Target, a DUF4873 domain-containing protein from Streptomyces (possibly a single domain of it): MSQLPTPPVPAPSEPHDEGYTGPATLVVRAAGDSTAEFTVEAVLRGHFQPIDGRYHWYGRLAAHPELSELLAGKRTPAVLYTPEGEARGDLSDPDPWNRYRIDGTSRPPFRLQQALNTD

Starting binder, a 122-residue nanobody: AVQLQASGGGFVQPGGSLRLSCAASGFTSGILKMGWFRQAPGKEREFVSAITLPVGRTYYADSVKGRFTISRDNSKNTVYLQMNSLRAEDTATYYCAAEVFNDSNELKFDYWGQGTQVTVSS

Modelled complex:
């Protein structure tokens, strides 16, 4: 394998190199400083954004009726835990199937390919 | 008032063991992570170990992996650091720290305890 990988399908469609698909624990900030926890299925991806010098990660969470009722369509802070890591993000933009977007600008809640993990 | 009370430090010979405890009290927001940092005189504070309270995932600095074990008791809002096979370079003040769910955009340890001294010397 020389310098670049084989000619790929368009770049943002490489989820297995920097991403995570599977179960996650979602902790949501609720009214009155309370928190709620949910088990959800997540599909996450990410990339380093050279323009702002930060890692951007994002994805969708499978529909969860109790979560959707709590969020009521509002942009809501959350922490997402996967077997590979955790990170703070924001939930927003439910799609027609009530799958919420989650995104953040931080070290992602999953292992980076060939990245060193500093536990 | 929010407090992190660390205890269990002391004097020990090389190869010995100590168990540190950190009890959290007064927190109104959920605690997401608790951990231990250490600082020897004249040196920068360094990460030792942490545990996430919702899921129990543990993290260790390379220098302590295999020798230190962090654990939690959520019913008491307490974490423990079992330190085995202690070495002279483990000598430091050990600080307990907690990360809570707040309005900040980044996860970080927001609260710090007073610390407990660990001295490893023959």
């Amino acid at each position: 394998m020389s310098q670049l990988p084989t000619p790929p399908v368009p770049a943002p469609s490489e989820p297995h190199d920097e991403g995570y698909t599977g179960p996650a624990t979602l902790v949501v900030r609720a009214a009155g400083d309370s928190t709620a926890e949910f088990t959800v299925e997540a599909v996450l991806r990410g990339h380093f954004q050279p323009i702002d010098g930060r890692y951007h990660w994002y994805g969708r969470l499978a529909a969860h009726p109790e979560l959707s009722e709590l969020l009521a369509g509002k942009r809501t802070p959350a922490v997402l835990y996967t077997p590979e890591g955790e990170a703070r993000g924001d939930l927003s933009d439910p799609d027609p199937w009530n799958r919420y977007r989650i995104d953040g600008t931080s070290r992602p809640p999953f292992r980076l390919q060939q990245a060193l993990n500093t536990d | 008032a929010v407090q992190l009370q660390a205890s269990g430090g002391g004097f020990v010979q090389p190869g010995g063991s100590l168990r540190l405890s950190c009890a959290a009290s007064g927190f109104t927001s959920g605690i997401l992570k608790m951990g231990w940092f250490r600082q020897a005189p004249g040196k920068e504070r360094e990460f030792v170990s942490a545990i996430t309270l919702p899921v129990g995932r543990t993290y260790y600095a390379d220098s302590v992996k295999g020798r230190f074990t962090i654990s939690r008791d959520n019913s008491k809002n307490t974490v423990y650091l079992q330190m085995n096979s202690l070495r002279a370079e483990d000598t430091a003040t050990y600080y307990c720290a907690a990360e809570v769910f707040n309005d900040s955009n980044e996860l970080k340890f927001d609260y710090w305890g007073q610390g407990t001294q660990v001295t490893v010397s023959s």

The site lay mostly on target strands. The binder's CDR2 covered target T25, V27 and Y81, while binder K33, R57 and Y59 converged on target E86. CDR3 lay across target V79, reaching target R29 and R88.

Numbering is sequential along each chain rather than by an antibody scheme, and residues are the binder's unless marked as the target's. All structures and binding outcomes here were computed, with no experimental measurements behind them.

## Variant 1: D103Y

I evaluated D103Y in CDR3, and the variant was predicted to bind about as strongly as the starting design, the initial reference. Aspartate had formed a salt bridge with target R29; tyrosine instead made a backbone hydrogen bond to target R88. The salt bridge appeared replaceable, but without a gain, D103 stayed.

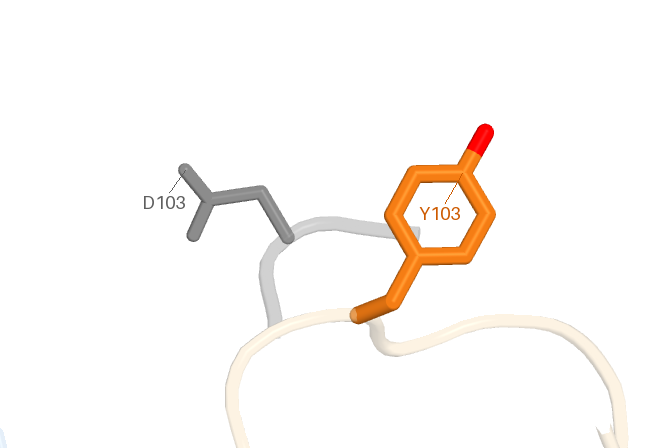
D103Y with the old binder laid onto the new pose, old side chain gray and new orange; target residues, blue in close-ups, are too distant to appear here. Dashes in these pictures mark polar contacts in a single prediction; a bond that most other predictions lack is treated as absent in the text.

## Variant 2: P54F

Under P54F in CDR2, the modelled interface became stronger. Proline had rested against target V27 and Y81; phenylalanine kept both and also reached target E37. The ring may have covered this largely hydrophobic patch better, or removing proline may have relaxed the loop. This variant became the reference.

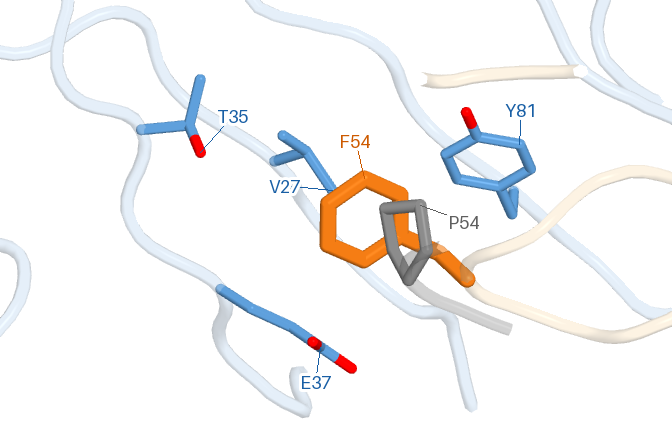
P54F beside target V27, T35, E37 and Y81.

## Variant 3: F54V

F54V, placed in the reference, seemed inconsequential for predicted binding. Valine kept target V27 and Y81 but fell short of target E37, and neighbouring V55 left target T25. Valine thus matched phenylalanine while touching the same residues as proline, so reaching target E37 probably did not explain the earlier gain. F54 was retained.

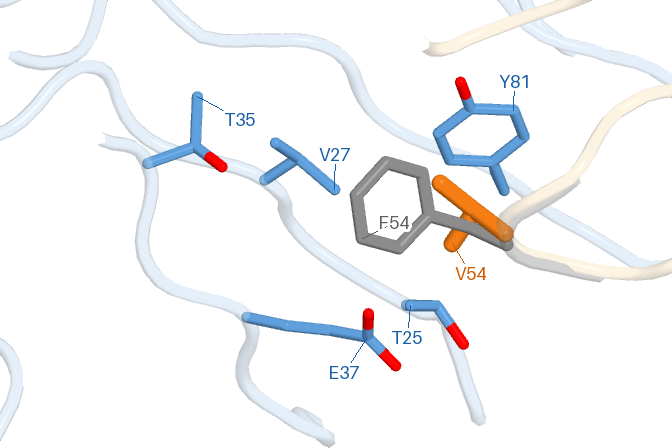
F54V beside target T25, V27, T35, E37 and Y81.

## Variant 4: N102T

My reading of the prediction was that N102T in CDR3 strengthened binding. In the reference, asparagine only grazed target R29 and R88, whereas threonine made a backbone hydrogen bond to target R29. Its branched side chain may have helped set the loop in a suitable shape. T102 was carried forward.

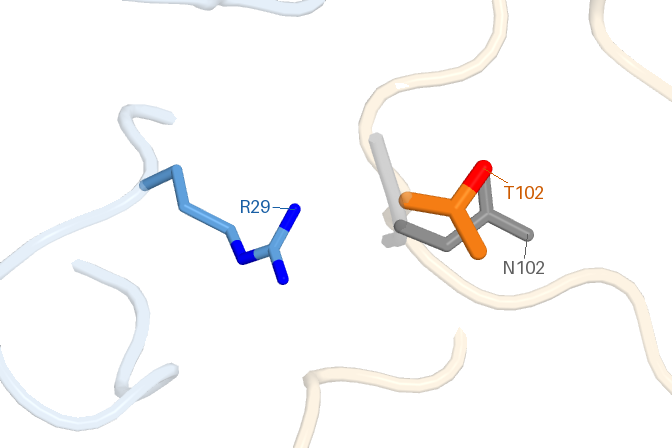
N102T next to target R29.

## Variant 5: L32Y and T102Y

As long as L32Y and T102Y were included, the binder was expected to underperform the reference by a wide margin. L32 in CDR1 had sat against target V79, and T102 had made a backbone hydrogen bond to target R29. The variant could not be placed reliably, leaving its contacts unknown. Either bulky ring might have crowded the interface. Neither was kept.

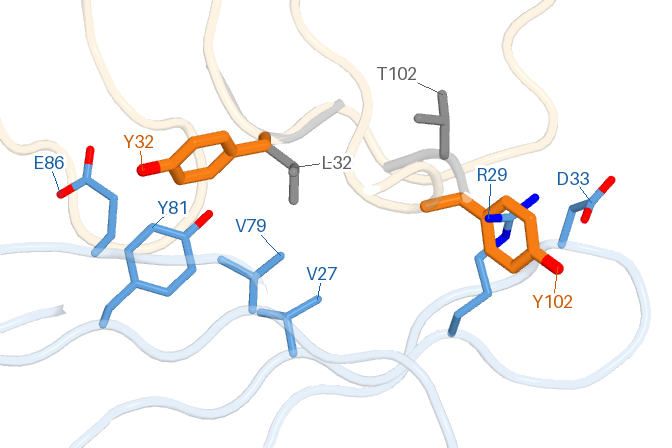
L32Y and T102Y, laid onto the earlier design's pose, with target V27, R29, D33, V79, Y81 and E86.

## Variant 6: F54P

With F54P, the binder ranked below the reference in predicted binding. The restored proline still touched target V27 and Y81 but lost target E37. Since valine had tolerated that loss, proline's constrained backbone seemed the likelier cause. F54 stayed.

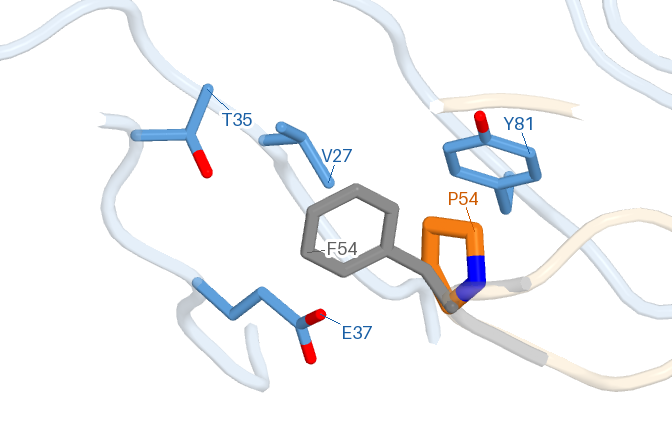
F54P with target V27, T35, E37 and Y81.

## Variant 7: F54W and V55I

I evaluated F54W with V55I, and predicted binding was weaker than the reference's. Tryptophan kept target V27 and E37 but traded target Y81 for T35; isoleucine preserved valine's contacts with target T25 and Y81. Backbone hydrogen bonds linking R57 to target P83 and T102 to target R29 disappeared. The added bulk may have shifted the binder, though neither mutation was tested alone. Both were dropped.

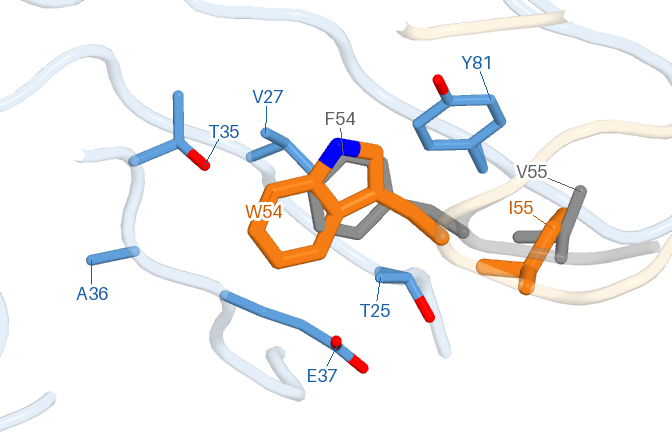
F54W and V55I among target T25, V27, T35, A36, E37 and Y81.

## Variant 8: F101L

Under F101L in CDR3, the computed interface grew stronger. Leucine remained against target V28, R29, P77, A78 and V79, giving up target V27 and R88. Positions 101 and 102 lost their backbone hydrogen bonds to target R29, while G30 gained one to target T35. The smaller side chain perhaps let CDR1 settle closer, although the contacts did not clearly explain the gain. This became the reference.

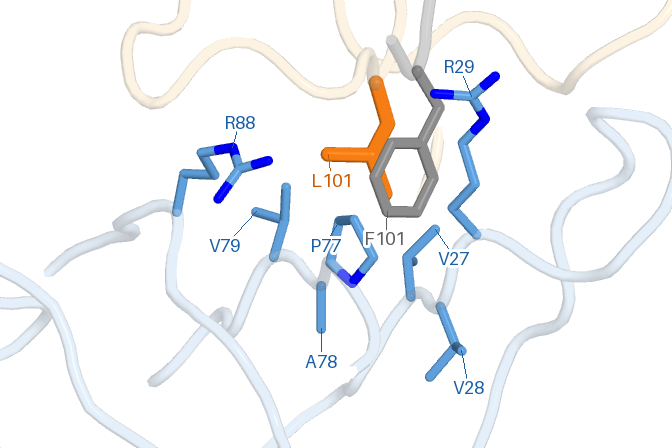
F101L among target V27, V28, R29, P77, A78, V79 and R88.

## Variant 9: G30S and F54P

G30S and F54P together seemed highly unfavorable to predicted binding. Serine in CDR1 hydrogen-bonded to target T35 and nestled against it, where glycine had offered only a backbone bond. Proline lost target E37, and L101 left target V79. Proline was the likelier liability given variant 6, but serine's share was unresolved. The reference stood.

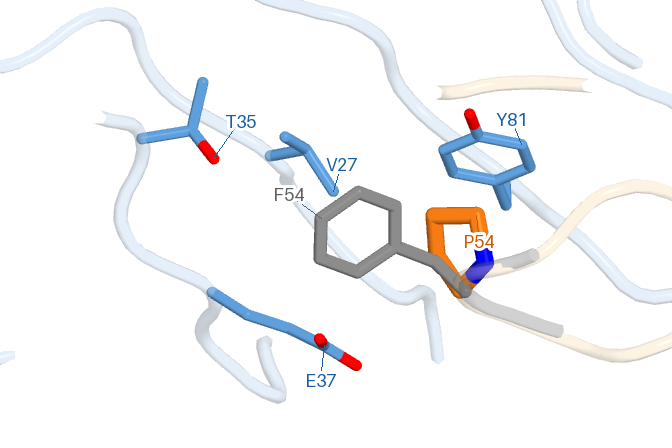
F54P near target V27, T35, E37 and Y81.

## Variant 10: R57Y and Y59F

My guess from the model was that R57Y with Y59F, both in CDR2, weakened binding. Arginine had formed a salt bridge with target E86 and bonded to the backbone of target T82 and G85; tyrosine held only target T82. F59 lacked the hydroxyl that had bonded to target E86. Elsewhere, N105 gained a hydrogen bond to target R88 and L101 left target V79. Depriving the glutamate of polar partners plausibly explained the decline, and the pair was discarded.

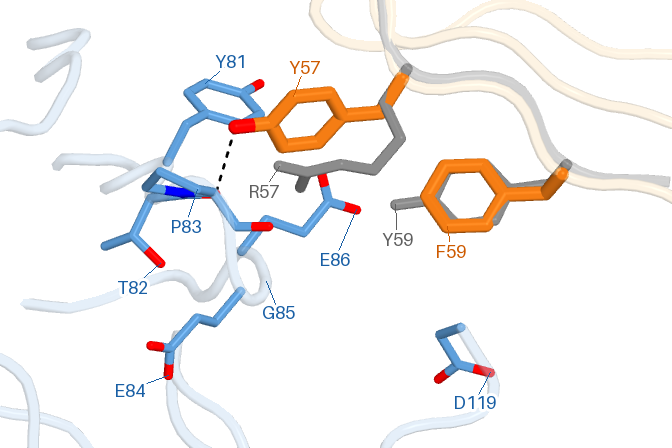
R57Y and Y59F with target Y81 through E86 and D119.

## Variant 11: F54P

With F54P included, now alongside L101, the binder was expected to trail far behind the reference. Proline again kept target V27 and Y81 without E37. L101 regained a backbone hydrogen bond to target R29 but left target P77. Proline alone therefore sufficed for a large drop like that of variant 9. F54 remained.

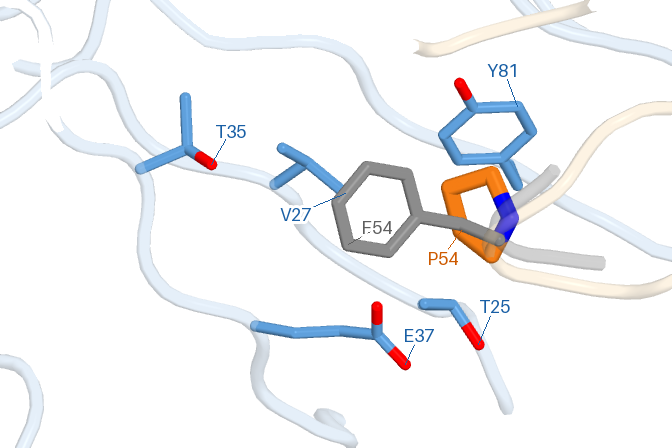
F54P alongside target T25, V27, T35, E37 and Y81.

## Variant 12: L107V

With L107V in CDR3, the binder fell below the reference in modelled affinity. Leucine had lain against target V79 and R88; the shorter valine only brushed the latter. E99, V100 and T102 gained polar contacts with target R88, but K33 lost its salt bridge to target E86. The new contacts apparently could not repay these losses, and L107 stayed.

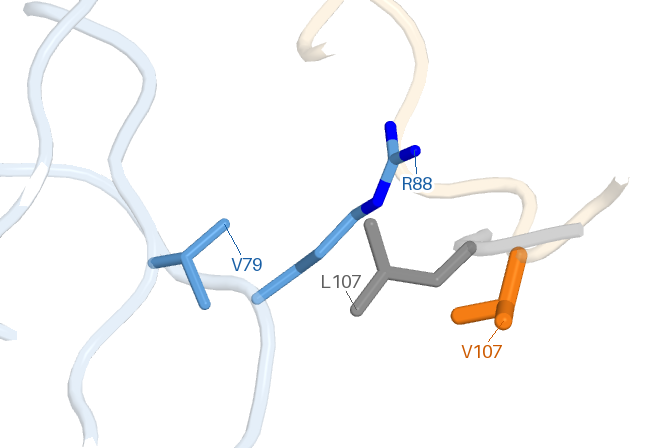
L107V beside target V79 and R88.

## Variant 13: R57S

I evaluated R57S, and the variant was predicted to bind more weakly than the reference. Serine made no lasting contact, forfeiting the salt bridge to target E86 and the hydrogen bonds to the backbone of target T82 and G85. This single mutation suggested that arginine's reach and charge mattered in their own right. R57 was kept.

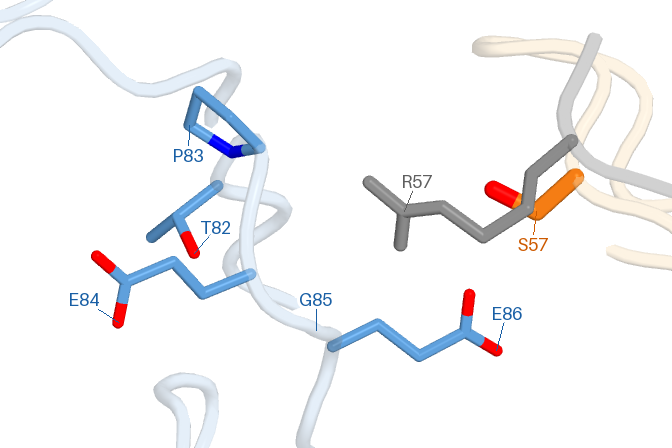
R57S with target T82, P83, E84, G85 and E86.

## Variant 14: G30S and N105P

Under G30S and N105P, the predicted interface became stronger. Serine again added close packing to a hydrogen bond with target T35. Proline, like the asparagine before it, only skimmed the target, so any contribution may have come from stiffening CDR3. E106 settled against target S106, Y59 against target E86, and L101 gained a backbone hydrogen bond to target R29. Meanwhile F54 left target E37 and L101 left target V79. Neither mutation could be credited alone, and both entered the reference.

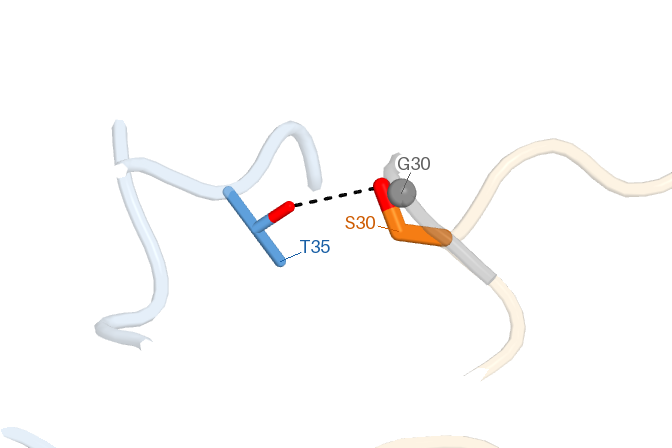
G30S next to target T35.

## Variant 15: D103K

D103K, placed in the reference, seemed very unfavorable to computed binding. The salt bridge with target R29 gave way to a backbone hydrogen bond to target R88, and E106 left target S106. Tyrosine had made the same exchange harmlessly in the starting design, so lysine's positive charge near the target arginines was the more plausible problem. D103 stayed.

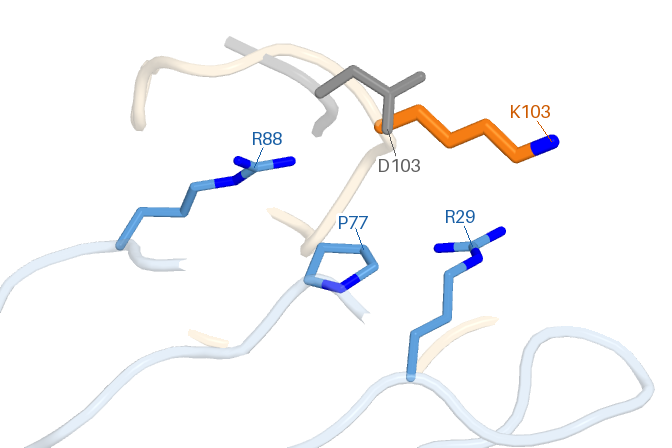
D103K with target R29, P77 and R88.

## Variant 16: S30A and L107I

I read the prediction for S30A with L107I as much weaker binding. Alanine still touched target T35 but lacked serine's hydrogen bond. Leucine had spanned target V79, E86, A87 and R88; isoleucine, branching nearer the backbone, kept only the last. L101 traded target P77 and A78 for V28, and E106 left target S106. Either mutation could have contributed, and neither was retained.

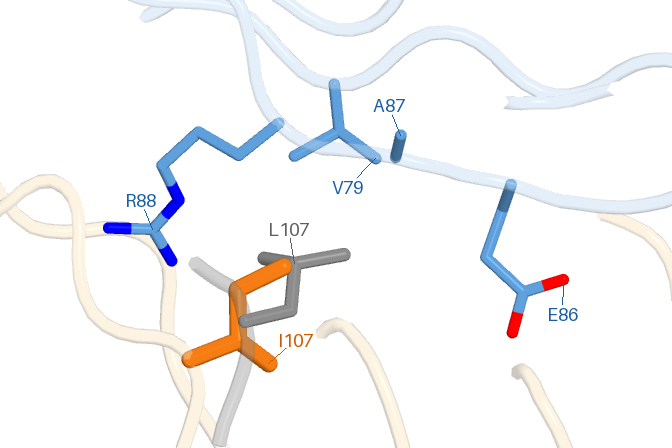
L107I beside target V79, E86, A87 and R88.

## Variant 17: S30G and F54A

As long as it carried S30G and F54A, the binder was expected to fall far short of the reference. Glycine lost the hydrogen bond to target T35, and alanine kept target Y81 but not V27. The contacts that Y59, L101 and E106 had gained in variant 14 also vanished. Trimming both side chains may have loosened the wider interface. The reference was unchanged.

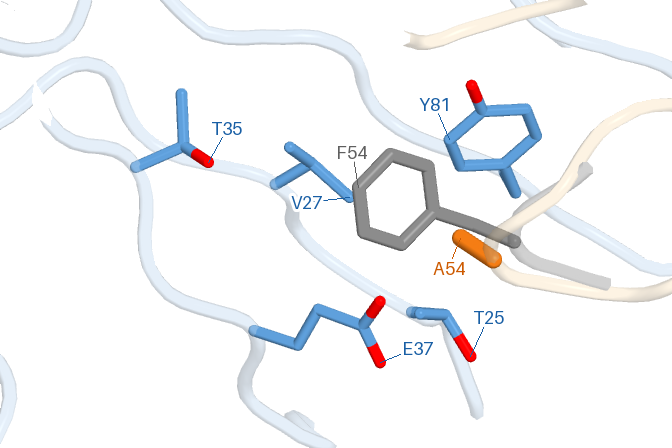
F54A among target T25, V27, T35, E37 and Y81.

## Variant 18: R57W and Y59K

With R57W and Y59K, the binder ranked far below the reference in predicted affinity. Tryptophan lay against target Y81, T82 and P83 without arginine's salt bridge or hydrogen bonding. Lysine, despite its charge, lost tyrosine's hold on target E86 and found no stable partner. F54 also left target Y81. The glutamate seemed to need well-placed donors as well as complementary charge. Both mutations were dropped.

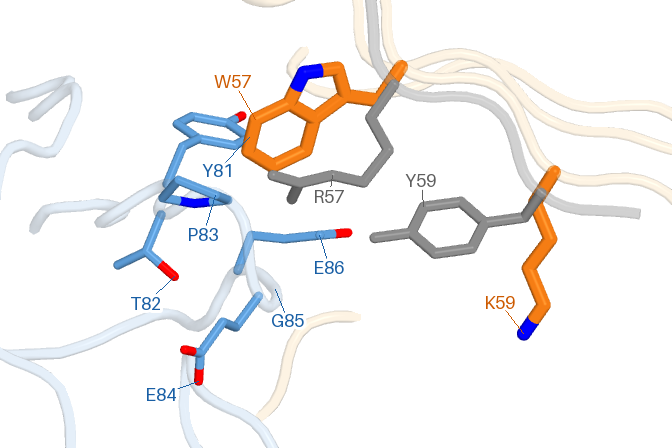
R57W and Y59K with target Y81 through E86.

## The resulting design

The best design was variant 14, carrying G30S, P54F, F101L, N102T and N105P. It was predicted to bind far better than the start.

Final sequence: AVQLQASGGGFVQPGGSLRLSCAASGFTSSILKMGWFRQAPGKEREFVSAITLFVGRTYYADSVKGRFTISRDNSKNTVYLQMNSLRAEDTATYYCAAEVLTDSPELKFDYWGQGTQVTVSS

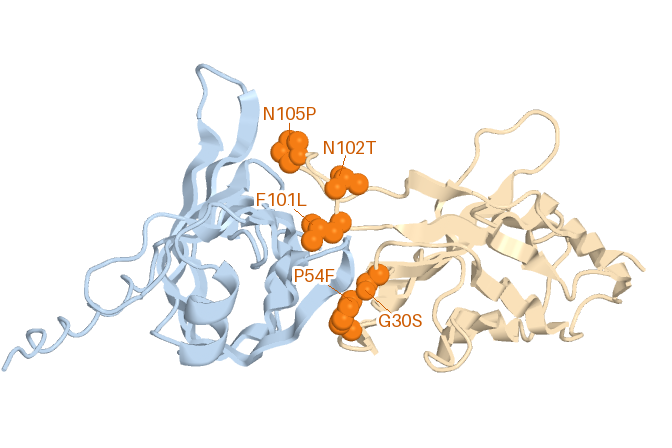
The whole final complex, target pale blue and binder pale orange, with side chains that differ from the start as orange spheres.

The predictions favored hydrophobic side chains fitted to the target's strands: phenylalanine at 54 over target V27 and Y81 (valine did comparably when tried), leucine at 101 against target R29, P77 and A78, and leucine at 107 across target V79 to R88. L32, T52 and V55 completed this packing in the model.

Around it, they favored polar partners: K33, R57 and Y59 at target E86, and no positive charge at 103 near target R29. Threonine was preferred at 102, as was serine at 30, facing target T35, when paired with proline at 105.

They disfavored proline at 54, serine at 57, lysine at 103 and valine at 107. On evidence from paired mutations only, they also argued against tyrosines at 32 and 102, extra bulk at 54 and 55, shrinking 30 and 54, alanine at 30 with isoleucine at 107, and replacing the arginine and tyrosine that held target E86.